# Side-chain changes in a minibinder against molybdopterin synthase

The target was the catalytic subunit of *Bacillus subtilis* molybdopterin synthase, an enzyme of molybdenum cofactor biosynthesis. The site spanned helices, strands and loops, mixing aromatic and aliphatic side chains with charged and polar ones.

Target sequence: MERFEITKTPINTENIIKKVEKREAGAITTFIGTVREWTNGKRTVRLEYEAYEPMAVQMLAQIGAEIEEKWEGASAAITHRIGVLDIGEAAVVIAVSSPHRKAAYEANEYAIERIKQIVPIWKKEIWEDGEQWIGDQLETTAYPNGKPDLSEGEQHD

Starting binder, 90 residues long: GNEKEKKELEKEAKKYFKEYLQKKRKKMVKSFRKEKKKKGAEGVEEKVEKFNAGLQKRIGEMMEVFAIELKGKSIEKIKELIEDLKEELQ

A model of the two together, with the target as the first chain:
């Protein structure tokens, strides 16, 4: 059972969770990144993901190794889908097991952020009247109903 | 000995992977600029510069991890990777 995969077919979330099940685990967390329909007032018709697959798999495995080192007893499985995805489909599923729930949450958040940083997977949004590659998936500090940032606060790490 | 050969192969692999990443970045930036111009967006070149800067930062992080992973690979594995990268660049 390969814990780190790139696939062109729909992801079976249950299978990903099974890859991290073990008797020592007190928690399993699951992140499912799905294709949403509306972004910045534009209707997304579909997403397209491209990857350099041999290196993408190796980088996913590296993230798994980082998790095991940082959170003792944690185990991760990551599957990212590439190709053309429709609204509501899962683009990525991350499962993390750990003896303790806090580590399972923290390691899962680490995994999705590391994927965005180091894995050569490229995302294109496709609309009815165009398409656009999405660059670095920068953190968006959103205040949809709150205060705007009154400073030159574009620094996000 | 083999240490010198491995260092030369690591350098060659890094060259090709960087070339792959830069080629992908340039294609993405070109497409991004074209779409912004088509839509009549204001400040197209400023938007393009920000987009490109984000890709460059990501590429830098990818190259850092790639270099670490190469140190753990055998000479034979690095040669295979170089061949794969050459095919990808064509």
């Amino acid at each position: 059972m390969e814990r780190f995969e790139i696939t062109k077919t729909p992801i079976n979330t249950e299978n990903i969770i099974k890859k991290v099940e073990k008797r020592e685990a007190g928690a399993i967390t699951t992140f499912i990144g799905t294709v949403r329909e509306w972004t910045n007032g534009k209707r997304t018709v579909r997403l397209e993901y491209e990857a350099y697959e041999p290196m993408a798999v190796q980088m996913l495995a590296q993230i798994g190794a980082e998790i095991e080192e940082k959170w003792e007893g944690a185990s991760a499985a990551i599957t990212h889908r590439i190709g053309v995805l429709d609204i509501g489909e899962a683009a990525v599923v991350i499962a993390v097991s750990s003896p303790h729930r806090k580590a399972a949450y923290e390691a899962n958040e680490y995994a999705i952020e590391r994927i965005k940083q180091i894995v050569p997977i490229w995302k294109k949004e496709i609309w009815e009247d165009g398409e656009q590659w999405i660059g670095d998936q920068l953190e968006t500090t959103a205040y949809p109903n709150g205060k705007p940032d009154l400073s030159e606060g574009e620094q996000h790490d | 000995g083999n240490e010198k050969e491995k260092k030369e192969l690591e350098k060659e692999a890094k060259k090709y992977f960087k070339e792959y990443l830069q080629k992908k970045r340039k294609k993405m930036v070109k497409s991004f600029r074209k779409e912004k111009k088509k839509k009549g967006a204001e400040g197209v070149e400023e938007k393009v510069e920000k987009f490109n800067a984000g890709l460059q930062k990501r590429i830098g992080e990818m190259m850092e991890v790639f270099a670490i992973e190469l140190k753990g690979k055998s000479i034979e594995k690095i040669k295979e990777l170089i061949e794969d990268l050459k095919e990808e660049l064509q």

Nothing was measured at the bench: all structures and effects on binding were computed.

At the outset, the binder's first helix ran along the target's Tyr52, Trp122 and Trp133. Its second crossed target Ile118 and Met59, and its third met target Tyr52 and Met55. Each candidate was built on the template, meaning the best design so far.

## 1. Lys24→Met

Lys24→Met, in the first helix, was evaluated for its effect on binding, and the prediction was neutral. The lysine had formed a salt bridge with target Glu50 and rested against Trp122 and Trp133; methionine kept only Trp122. Binder Lys27 took over both lost contacts, which may have offset the change. The template stayed.

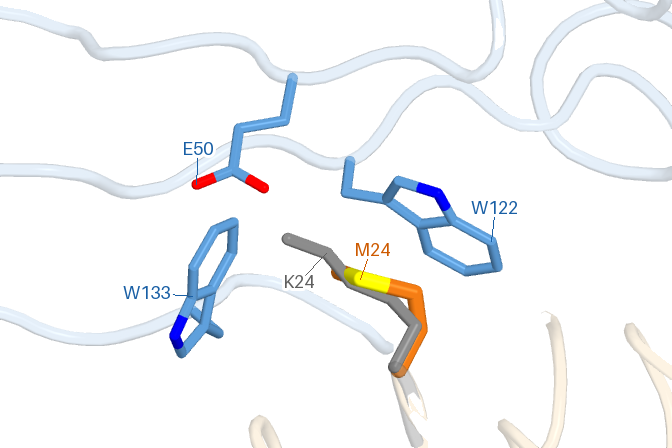
Lys24→Met, with the old side chain gray, the new one orange, and target Glu50, Trp122 and Trp133 blue. Here and below, any dashes link polar atoms that lie close in one sampled model; the text goes by what most predictions agree on, which may be fewer bonds.

## 2. Lys24→Leu, Met28→Asn, Phe51→Val

The binder was altered by Lys24→Leu, Met28→Asn and Phe51→Val, and its predicted grip was greatly loosened. No reliable placement on the target emerged. All three original residues had touched target Trp133, so shorter side chains may have left that ring poorly covered, though no single change could be blamed. None was kept.

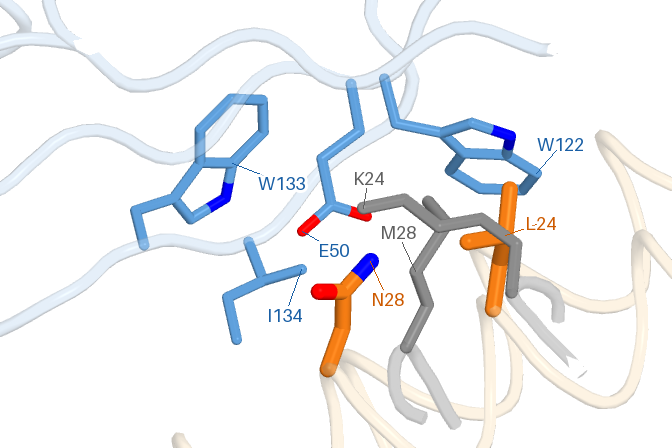
Met28→Asn and Lys24→Leu near target Glu50, Trp122 and Trp133.

## 3. Glu69→Val

Were the binder to take on Glu69→Val, the expected result would be a slight improvement in binding. This second-helix glutamate had only grazed target Gln58 and Gln62. Valine settled against Gln62, while binder Phe17 and Phe66 gained contact with target Met59. A compact nonpolar residue probably suited the rim of this methionine patch. This became the template.

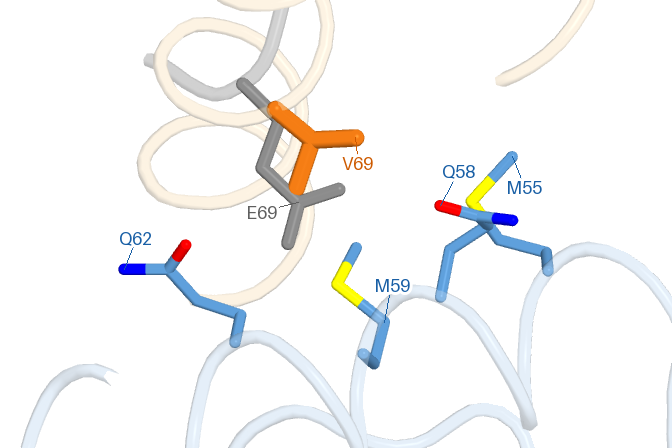
Glu69→Val beside target Met55, Gln58, Met59 and Gln62.

## 4. Lys47→Gly, Arg58→Glu, Glu61→Leu

The binder bearing Lys47→Gly, Arg58→Glu and Glu61→Leu was predicted to engage the target far less tightly than the template, and was dropped. Its position was uncertain. Of these second-helix residues, only Arg58 had made substantial contacts, touching target Trp122 and hydrogen-bonding to the backbone of Lys116, Val119 and Ile121. Glutamate cannot donate such bonds, a plausible cause, although glycine may also have destabilized the helix.

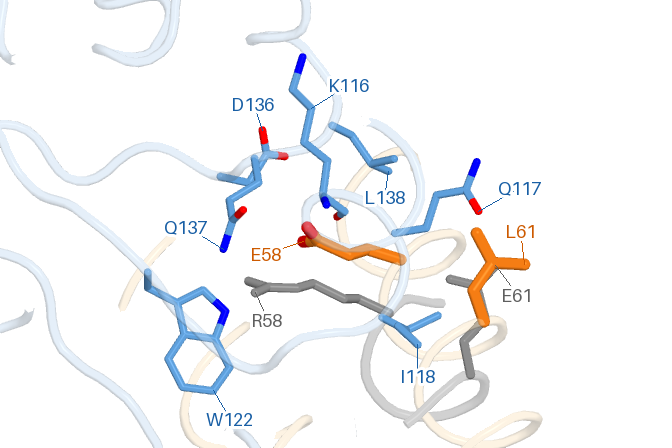
Arg58→Glu and Glu61→Leu near target Lys116, Gln117, Ile118 and Trp122.

## 5. Gly40→Asn

Gly40→Asn was assessed for its effect on binding, and the computed verdict was neutral. Neither residue made lasting target contact from this loop. Elsewhere, binder Lys36 and Lys47 reached target Glu152, while binder Val69 left target Gln62. The template was unchanged.

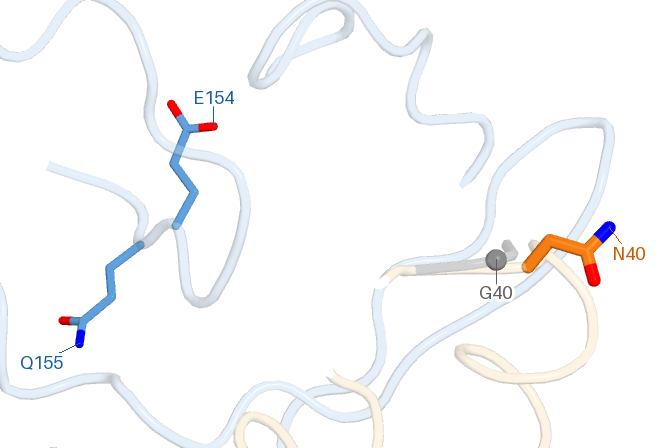
Gly40→Asn with target Glu154 and Gln155.

## 6. Lys24→Arg, Gly40→Thr, Phe51→Ser

The changes Lys24→Arg, Gly40→Thr and Phe51→Ser loosened the binder's modelled grip. Arginine preserved the contacts with target Glu50 and Trp122, and threonine merely brushed target Ser151. Serine lost the phenylalanine's contacts with target Trp133 and Gly135, and the binder shifted. Losing that ring seemed the likeliest cause, but it was not tested alone. The template stood.

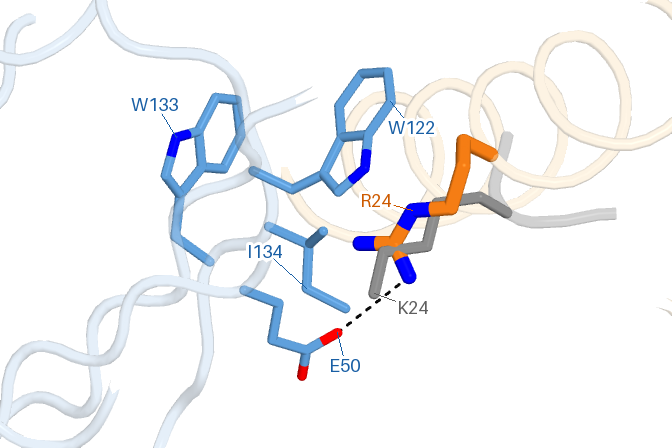
Lys24→Arg beside target Glu50, Trp122 and Trp133.

## 7. Phe17→Tyr

With Phe17→Tyr, the expected result was essentially no change in binding. The first-helix ring still touched target Met55 but exchanged Met59 for Tyr52, while binder Phe51 lost contact with target Trp133 and Gly135. The position apparently tolerated a hydroxyl without profiting from it, and phenylalanine stayed.

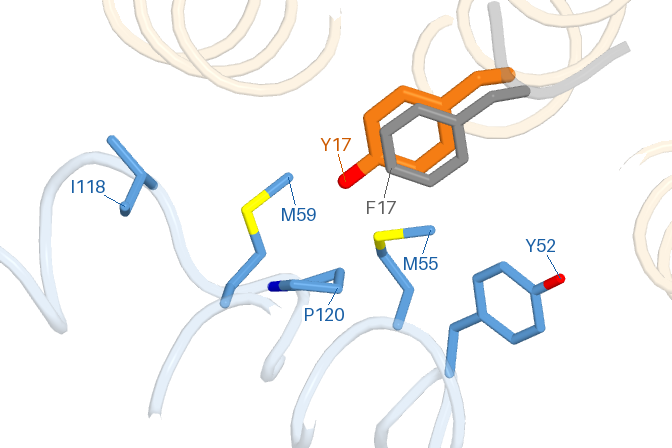
Phe17→Tyr among target Tyr52, Met55, Met59, Ile118 and Pro120.

## 8. Ser31→Trp, Lys47→His, Met62→Tyr

Carrying Ser31→Trp, Lys47→His and Met62→Tyr, the binder was computed to hold far less tightly than the template. Each new residue gained target contacts: tryptophan from Gln132 to Ile134, histidine with Gly146 and Pro148, and tyrosine with Val119. However, the binder moved, separating its Tyr20 and Leu21 from target Trp122 and its Met28 from target Trp133. Added bulk may have displaced these established contacts. The candidate was set aside.

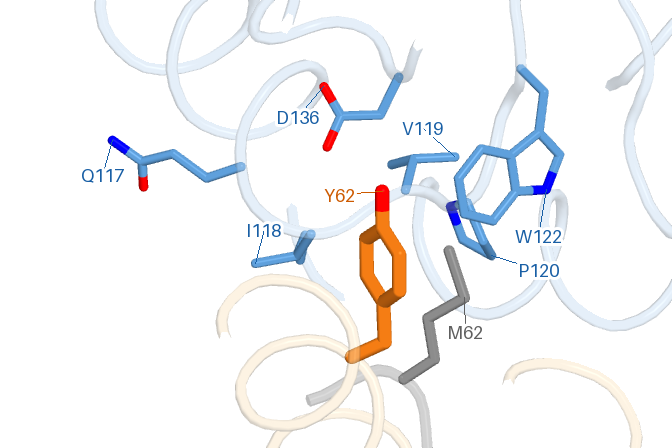
Met62→Tyr beside target Ile118, Val119, Pro120 and Trp122.

## 9. Tyr20→Leu, Phe32→Asn, Glu35→Gln

Tyr20→Leu, Phe32→Asn and Glu35→Gln, all in the first helix, were evaluated together, and the predicted effect on binding was favorable. Leucine stayed against target Tyr52 but gave up a hydrogen bond to Trp122. Asparagine kept target Gln132 and added a hydrogen bond to the backbone of Trp133. Glutamine retained target Glu131, lost Trp127, and perhaps eased repulsion near this acidic stretch. Their contributions could not be separated, and all three entered the template.

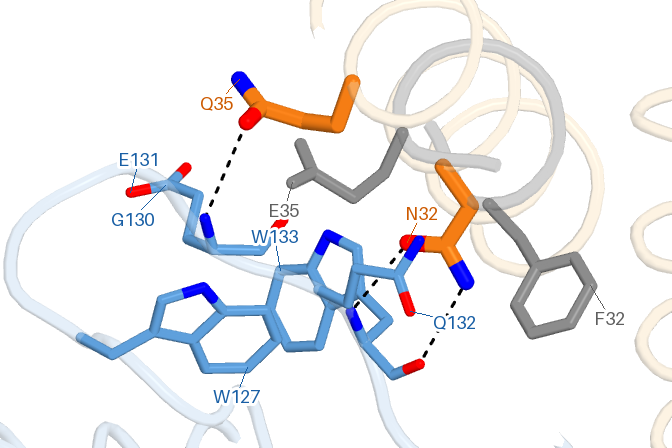
Glu35→Gln and Phe32→Asn near target Trp127, Glu131, Gln132 and Trp133.

## 10. Leu21→Glu, Ser31→Gln, Asn32→Asp

The binder received Leu21→Glu, Ser31→Gln and Asn32→Asp, and its predicted grip weakened sharply, leaving no trustworthy bound arrangement. Binder Leu21 had nestled against target Tyr52 and Trp122, where burying a charge would probably be costly. Binder Ser31 had only skimmed target Trp133, whereas Asn32 had bonded to its backbone, so the aspartate could also have contributed. All three were discarded.

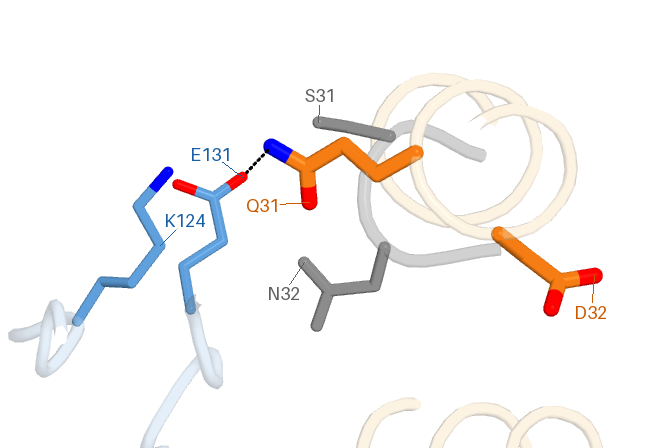
Asn32→Asp and Ser31→Gln with target Lys124 and Glu131, the old binder superimposed on the new pose.

## 11. Lys39→Glu

Were the binder to adopt Lys39→Glu, binding would be expected to improve slightly. At the end of the first helix, lysine had paired with target Asp129 but sat near the like-charged target Lys42. Glutamate formed a salt bridge with Lys42 instead, plausibly keeping an ion pair while removing a repulsion. The change was carried forward.

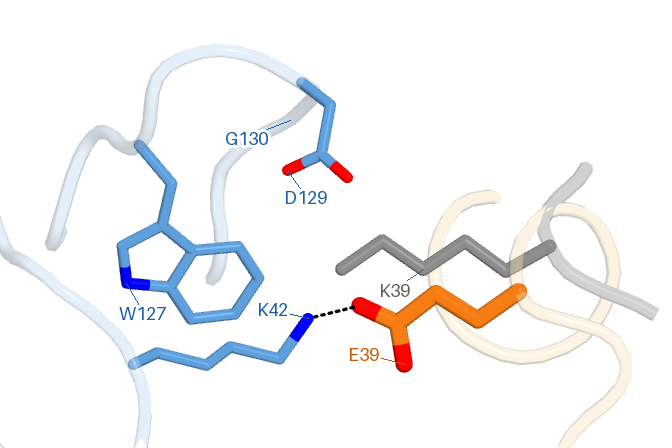
Lys39→Glu near target Lys42, Trp127 and Asp129.

## 12. Lys36→Leu, Glu61→Tyr, Lys73→Met

The binder bearing Lys36→Leu, Glu61→Tyr and Lys73→Met was predicted to engage more tightly than the template, and replaced it. The lysines' hydrogen bonds to target Gln132 and Gln58, respectively, disappeared, and their replacements made little or no contact. Tyrosine lay against target Gln117, which glutamate had scarcely reached, and binder Leu81 and Asp84 gained contacts with target Tyr52. These gains may have outweighed the losses, but no change was isolated.

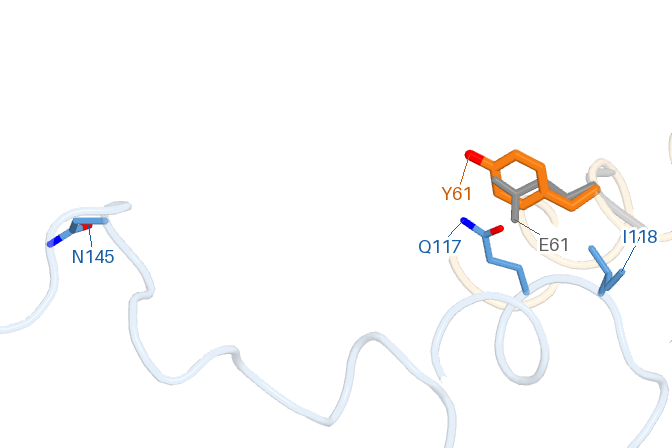
Glu61→Tyr with target Gln117, Ile118 and Asn145.

## 13. Lys24→Met, Gly54→Lys, Ile68→Glu

Lys24→Met, Gly54→Lys and Ile68→Glu were assessed together, and the predicted effect on binding was neutral. Methionine kept target Trp122 and Trp133, while binder Lys27 again took over the bridge to target Glu50. On the second helix, the new lysine reached target Asp136, and glutamate lost isoleucine's faint contact with target Gln62. The template remained.

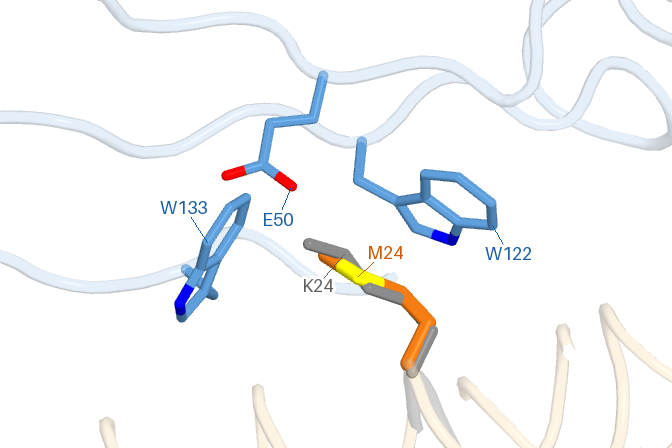
Lys24→Met beside target Glu50, Trp122 and Trp133.

## 14. Asn32→Ile

The binder was altered by Asn32→Ile, and its modelled grip stayed about as it was. Isoleucine touched target Gln132 and gave up the backbone bond to Trp133. That bond was perhaps dispensable, or offset by new contacts such as binder Lys50 pairing with target Glu139. Asparagine was retained.

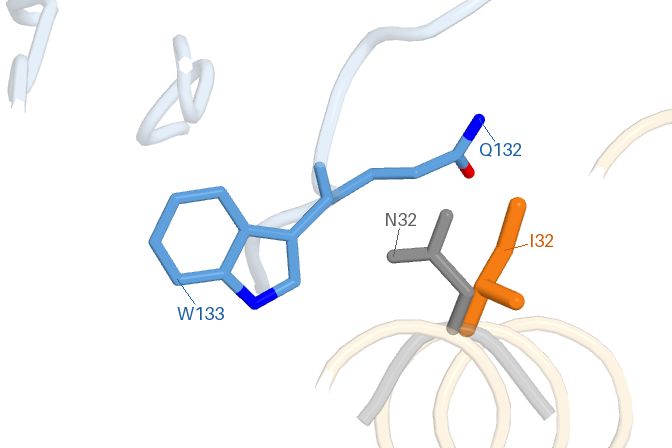
Asn32→Ile beside target Gln132 and Trp133.

## The resulting design

Candidate 12 was the best overall, with far better predicted binding than the start and a confidently modelled interface. It carried Tyr20→Leu, Phe32→Asn, Glu35→Gln, Lys36→Leu, Lys39→Glu, Glu61→Tyr, Glu69→Val and Lys73→Met.

Its sequence: GNEKEKKELEKEAKKYFKELLQKKRKKMVKSNRKQLKKEGAEGVEEKVEKFNAGLQKRIGYMMEVFAIVLKGMSIEKIKELIEDLKEELQ

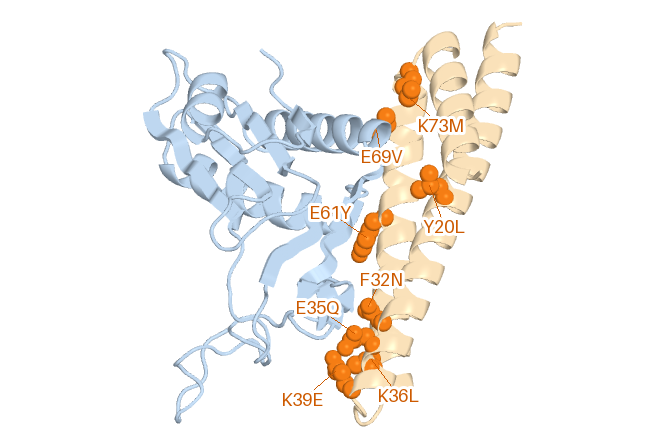
The whole complex, with the target pale blue, the binder pale orange, and side chains differing from the start as orange spheres.

## What this target wants

The predictions favored nonpolar cover over two target patches: binder Leu21, Met28 and Phe51 over Trp122 and Trp133, and binder Phe17, Met62, Val65, Phe66 and Leu81 over Tyr52, Met55, Met59 and Ile118. They also appeared to favor binder Arg58 bonding to the target backbone, and a positive charge near target Glu50.

At the rim, binder Val69 and Glu39 each brought a slight predicted gain. Binder Leu20, Gln35 and Tyr61 were favored only within groups, and position 32 accepted asparagine or isoleucine.

The changes to avoid, all inferred from combinations, were acidic residues at binder positions 21 and 58, small side chains at 51, a short polar one at 28, and extra bulk at 31 and 62.